# Shaping a nanobody against a DUF1844 protein

A histidine, able to donate or accept a hydrogen bond and to pack with its flat ring, sits among leucines and alanines on a helix of a DUF1844 domain-containing protein from Acidobacteriota. That protein was the target for a 113-residue nanobody. All structures and outcomes here came from computational prediction, not measurement, and real binding may differ.

Target sequence: MNPAVPEASLTALMHLLAEQALMALGVPHPMMKDAPPANPAVARFYVDLLEVLKAKTEGARGAEESRQLEDLLYGLRMRVMDLKPAAGVPVDPKP

Starting nanobody: EVQLVESGGGVVQPGGSLRLSCVASRIDVELMVGAWYRQTPGNQRDWLATIFFLGSTSYADSVKGRFTVSRDNAKNTVYLQMNSLRPEDTALYYCRDELFGYWGQGTLVTVSS

Numbering runs sequentially along each chain, without an antibody scheme. Changes were made in the nanobody, mostly in its binding loops (CDR1 to CDR3). Each variant was built on and compared with the template, the best design up to that point. The starting design had no reliable placement on the target.

## 1. Positions 58 and 101

With S to A at position 58 in CDR2 and G to D at position 101 in CDR3, predicted affinity came out ahead. The nanobody now had a defined placement, with A58 against the target's M32 and D101 just grazing its R79. A methyl group suits methionine and an acid complements arginine, but neither change was tested alone. This variant became the template.

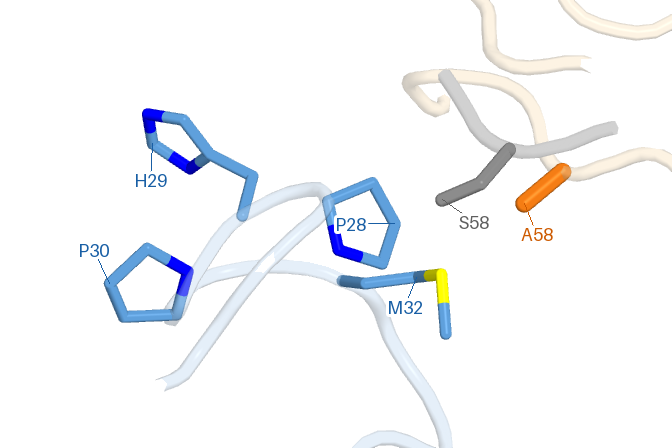
S to A at position 58 near the target's P28, H29, P30 and M32, with the old side chain gray, the new one orange and target residues blue. Throughout, dashed lines are the polar contacts of just the one model drawn; the text goes by what most predictions agree on, which may be fewer bonds.

## 2. Position 98

The predicted consequence of E to V at position 98, in CDR3, was preserved binding. Valine kept the packing on the target's V27 but lost a backbone hydrogen bond to R79. The nanobody shifted, its L31 leaving the target's T11 and H15 for Q68, so gains and losses may have cancelled. The template stayed.

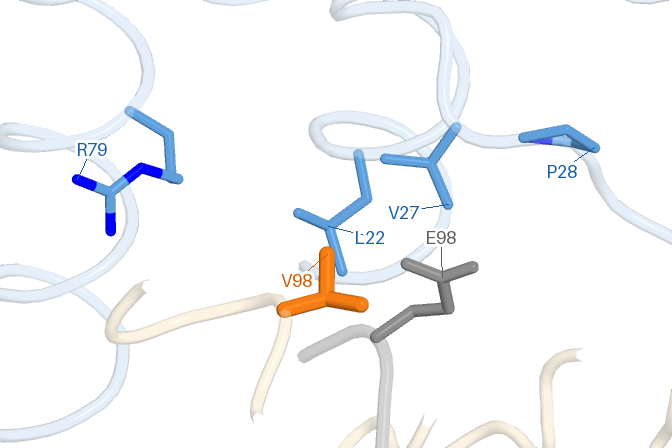
E to V at position 98 beside the target's L22, V27, P28 and R79.

## 3. Positions 99 and 100

L to R at position 99 with F to Y at position 100 was computed to bind far worse than the template. The leucine had packed on the target's A18, L22 and L72, and the phenylalanine on D71 and L72. The variant had no dependable placement, plausibly because a charge had entered a nonpolar patch.

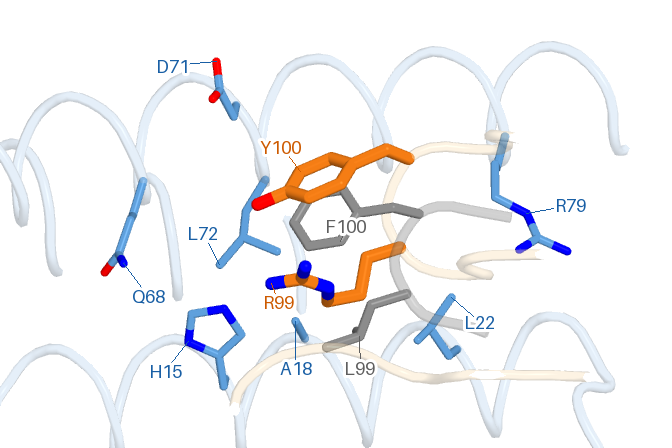
L to R at position 99 and F to Y at position 100, with target residues including A18, L22, D71 and L72.

## 4. Positions 31 and 58

As for L to Y at position 31, in CDR1, with A to S at position 58, the nanobody was predicted to bind worse. L31 had rested on the target's T11 and H15, and A58 on M32. No reliable placement remained. Either the larger ring or the return to a polar serine could have been responsible.

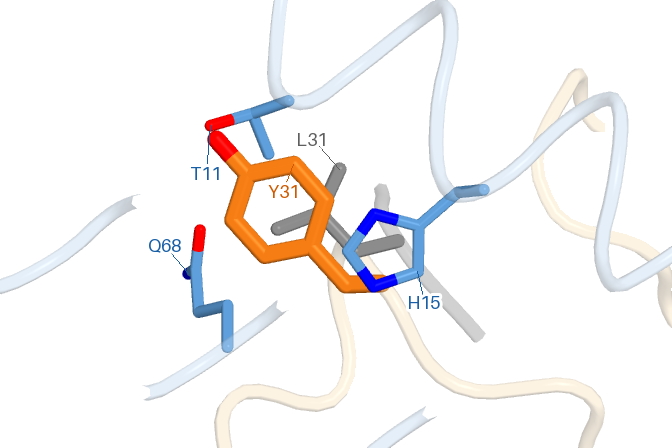
L to Y at position 31 near the target's T11, H15 and Q68.

## 5. Positions 52 and 54

Owing to F to N at position 52 and L to T at position 54, the modelled complex weakened and its geometry became uncertain. In CDR2, F52 had covered the target's E19, M23 and P28, and L54 its P6 and L16. Smaller, polar side chains probably offered too little nonpolar surface.

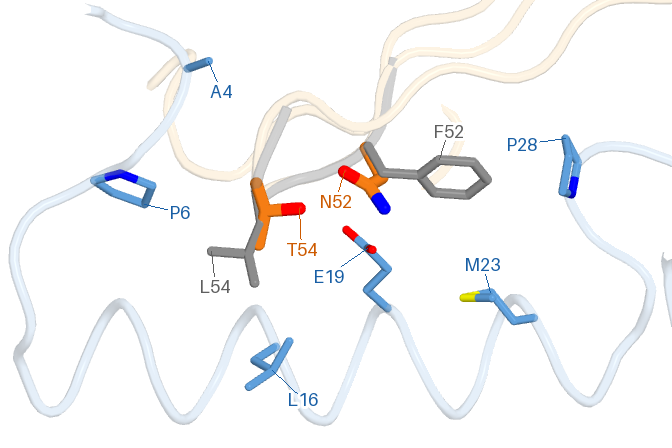
F to N at position 52 and L to T at position 54, laid onto the template's pose near the target's P6, L16, E19, M23 and P28.

## 6. Positions 97 and 100

For D to I at position 97 with F to H at position 100, predicted affinity fell behind the template's, and no clear placement emerged. D97 had only brushed the target's R79, whereas F100 had packed on D71 and L72. Losing that packing, or an acid near the arginine, may have been the cost.

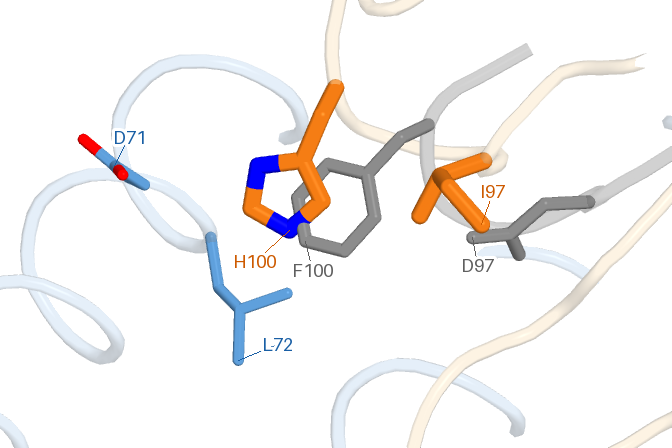
F to H at position 100 and D to I at position 97, with the target's D71 and L72.

## 7. Positions 52 and 53

The expected consequence of F to R at both positions 52 and 53 was greatly weakened binding, with no settled placement. F53 had packed on the target's P6, A12, H15 and L16, its backbone hydrogen-bonded to E19. Despite that nearby acid, the surface under both rings was largely nonpolar and probably ill suited to charges.

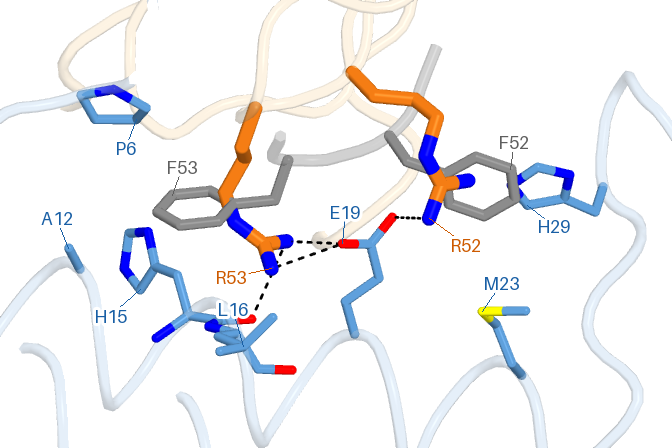
F to R at positions 52 and 53, with target residues including A12, H15, L16, E19 and M23.

## 8. Positions 99 and 101

Against the template, L to F at position 99 with D to Y at position 101 gave worse predicted binding and no trustworthy placement. A ring may have crowded the leucine's space by the target's A18, L22 and L72, although the acid near R79 was lost too.

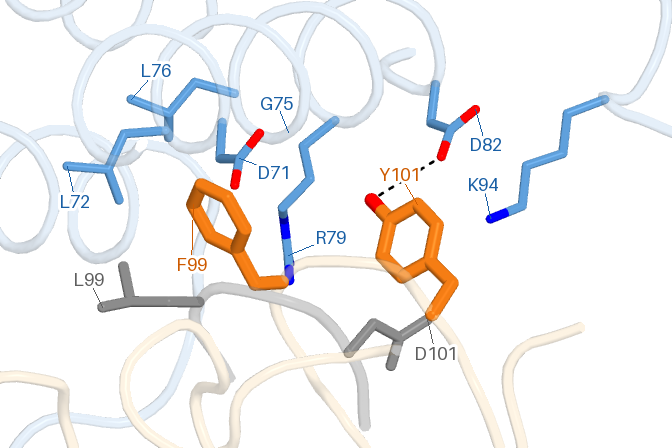
L to F at position 99 and D to Y at position 101, with target residues including D71, L72 and R79.

## 9. Positions 55 and 98

As for G to E at position 55 with E to L at position 98, the nanobody was expected to bind about as well as before. E55 packed on the target's A4, which glycine had only skimmed. L98 kept the backbone bond to R79 but left V27. Elsewhere, contacts with M32, P28 and L16 were lost and one with P6 gained. The template stayed.

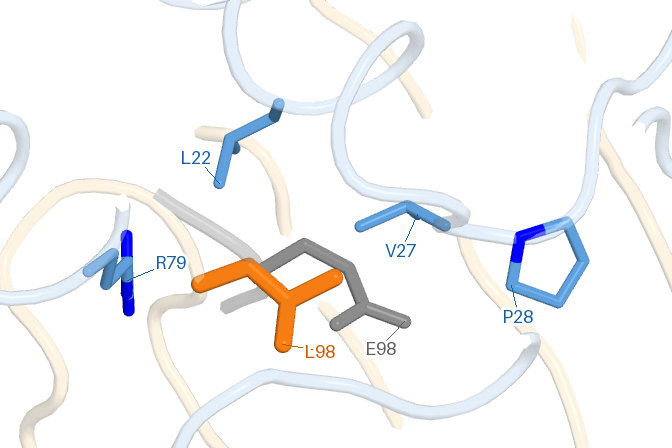
E to L at position 98 beside the target's L22, V27, P28 and R79.

## 10. Position 53

After F to Y at position 53, the modelled complex held about as firmly as before. Tyrosine reproduced the ring's packing and the backbone bond to the target's E19, while the nanobody's F52 lost touch with M23. The hydroxyl apparently added nothing, and the change was not kept.

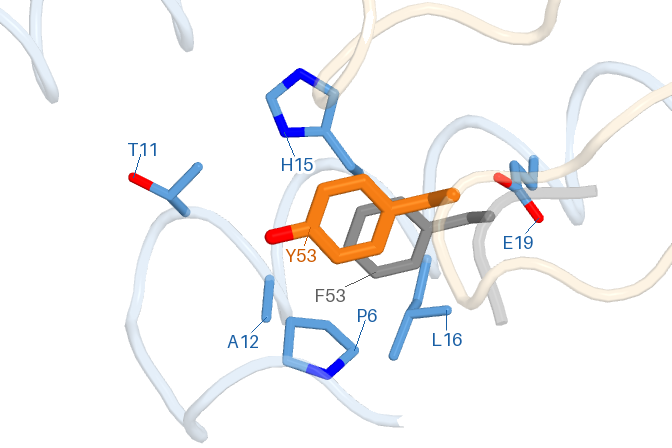
F to Y at position 53 among the target's P6, T11, A12, H15, L16 and E19.

## 11. Position 96

With R to L at position 96, in CDR3, predicted affinity came out even. R96 had stood close to the like charge of the target's R79, and leucine made no lasting contact. Any repulsion was apparently minor, and the template kept its arginine.

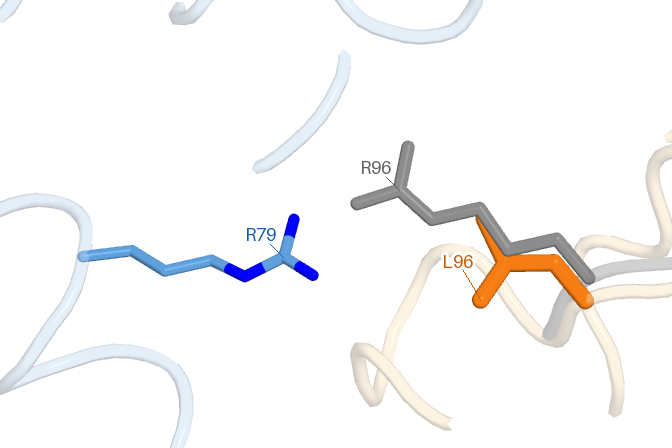
R to L at position 96 with the target's R79.

## 12. Position 53

The predicted consequence of F to M at position 53 was greatly strengthened binding. Methionine gave up the target's P6 but retained A12, H15, L16 and the backbone bond to E19. The nanobody's L31 gained packing on P6 and A12 and a backbone hydrogen bond to H15, while L99 left L22. A slim, flexible, nonpolar chain may have let CDR1 settle where either ring had hindered it. This variant became the template.

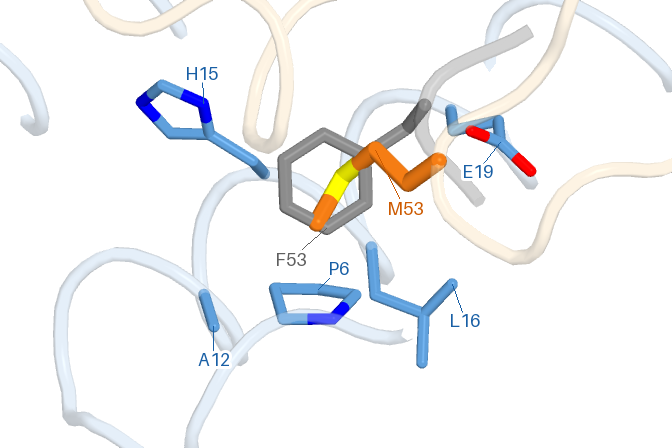
F to M at position 53 among the target's P6, A12, H15, L16 and E19.

## 13. Positions 31 and 99

L to M at position 31 with L to I at position 99 was computed to bind far worse than the new template. M31 packed on the target's H15 but lost the hydrogen bond to it and the contact with P6. I99 kept A18 and gained a backbone bond to R79, but left H15 and E19. The nanobody's F100 also lost H15 and Q68. Both changes were nonpolar, which suggested that shape mattered.

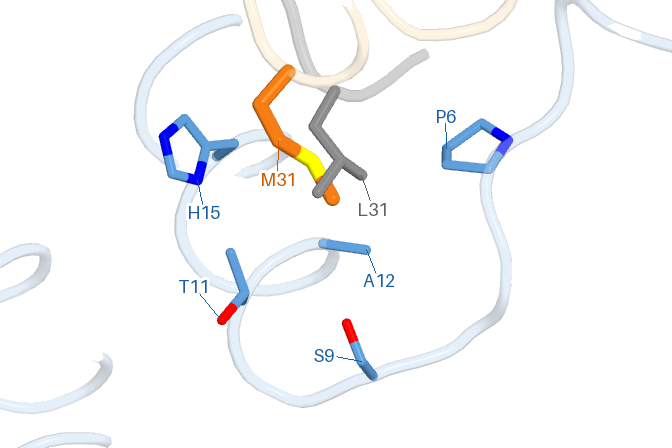
L to M at position 31 near the target's P6, S9, T11, A12 and H15.

## 14. Positions 50 and 100

As for T to L at position 50, in CDR2, with F to Y at position 100, predicted binding stayed about level. L50 packed on the target's P28 as threonine had. Y100 kept the ring's contacts with H15, Q68, D71 and L72 and added a hydrogen bond to H15, perhaps offset by M53 losing its bond to E19. Neither change was kept, but this tolerance of tyrosine cast suspicion on the arginine in variant 3.

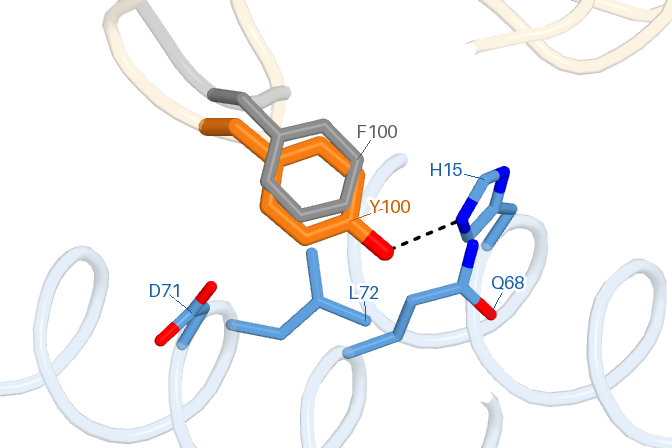
F to Y at position 100 among the target's H15, Q68, D71 and L72.

## 15. Positions 31 and 98

Owing to L to G at position 31 and E to D at position 98, the modelled complex weakened. Glycine merely grazed the target's P6 and H15, losing leucine's packing and backbone bond. Position 98 touched the target only lightly with either acid, so the missing leucine was the likelier cause.

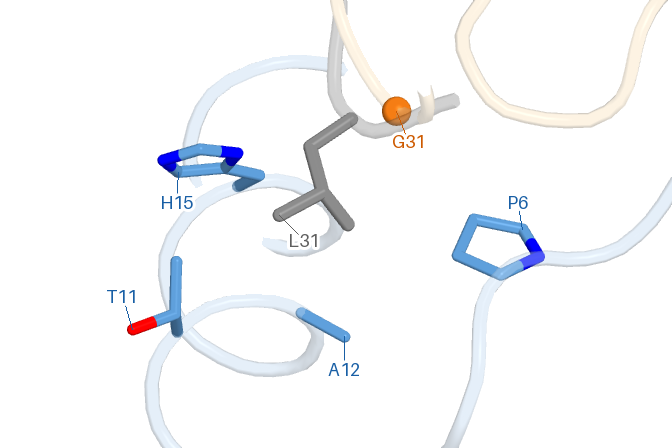
L to G at position 31 near the target's P6, T11, A12 and H15.

## 16. Positions 30 and 98

With E to S at position 30, in CDR1, and E to V at position 98, predicted affinity came out ahead. Serine had less contact with the target's P6 than glutamate, and V98 only brushed L22, V27 and R79. These contacts did not explain the gain, although the framework's Y37 formed a new hydrogen bond to the backbone of the target's P28. Valine alone had been neutral on an earlier template, so neither change could be credited. Both were kept.

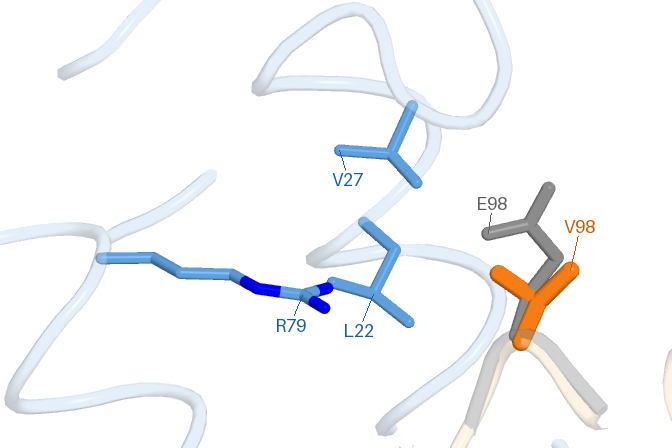
E to V at position 98 beside the target's L22, V27 and R79.

## What the target asked of a binder

Variant 16 was the best overall, with a confidently modelled interface and far better predicted binding than the start. It carried S30, M53, A58, V98 and D101.

Final nanobody: EVQLVESGGGVVQPGGSLRLSCVASRIDVSLMVGAWYRQTPGNQRDWLATIFMLGSTAYADSVKGRFTVSRDNAKNTVYLQMNSLRPEDTALYYCRDVLFDYWGQGTLVTVSS

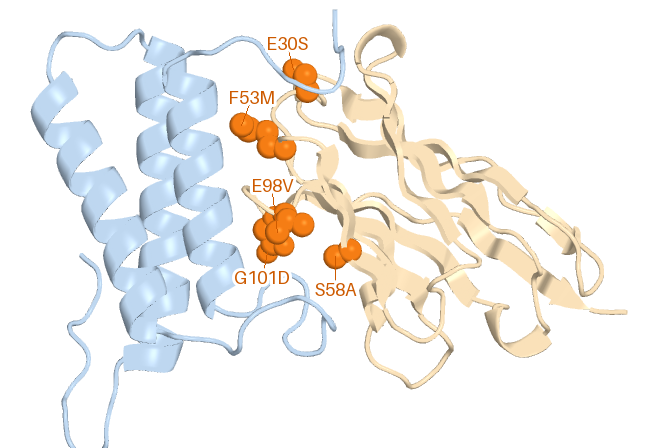
The whole final complex, with the target pale blue, the nanobody pale orange and side chains that differ from the start as orange spheres.

The predictions favored closely fitted nonpolar side chains around the target's H15. Methionine at nanobody position 53, lying on A12, H15 and L16, gave the clearest single gain. Leucine suited position 31, against P6, T11 and A12, and position 99, against H15, A18 and E19. Every replacement of either leucine fared worse, though always alongside another change.

The models also favored F52 over the target's E19 and M23, L54 over P6 and L16, and phenylalanine or tyrosine at position 100 over H15, Q68, D71 and L72. Backbone hydrogen bonds from L31 to H15 and from M53 to E19 accompanied this packing, while the framework's Y37 and W47 held the target loop around P28. Positions 96 and 98 were more forgiving.

The predictions argued against arginine at positions 52, 53 and 99, against small polar residues at 52 and 54, and against assuming that one nonpolar side chain can stand in for another.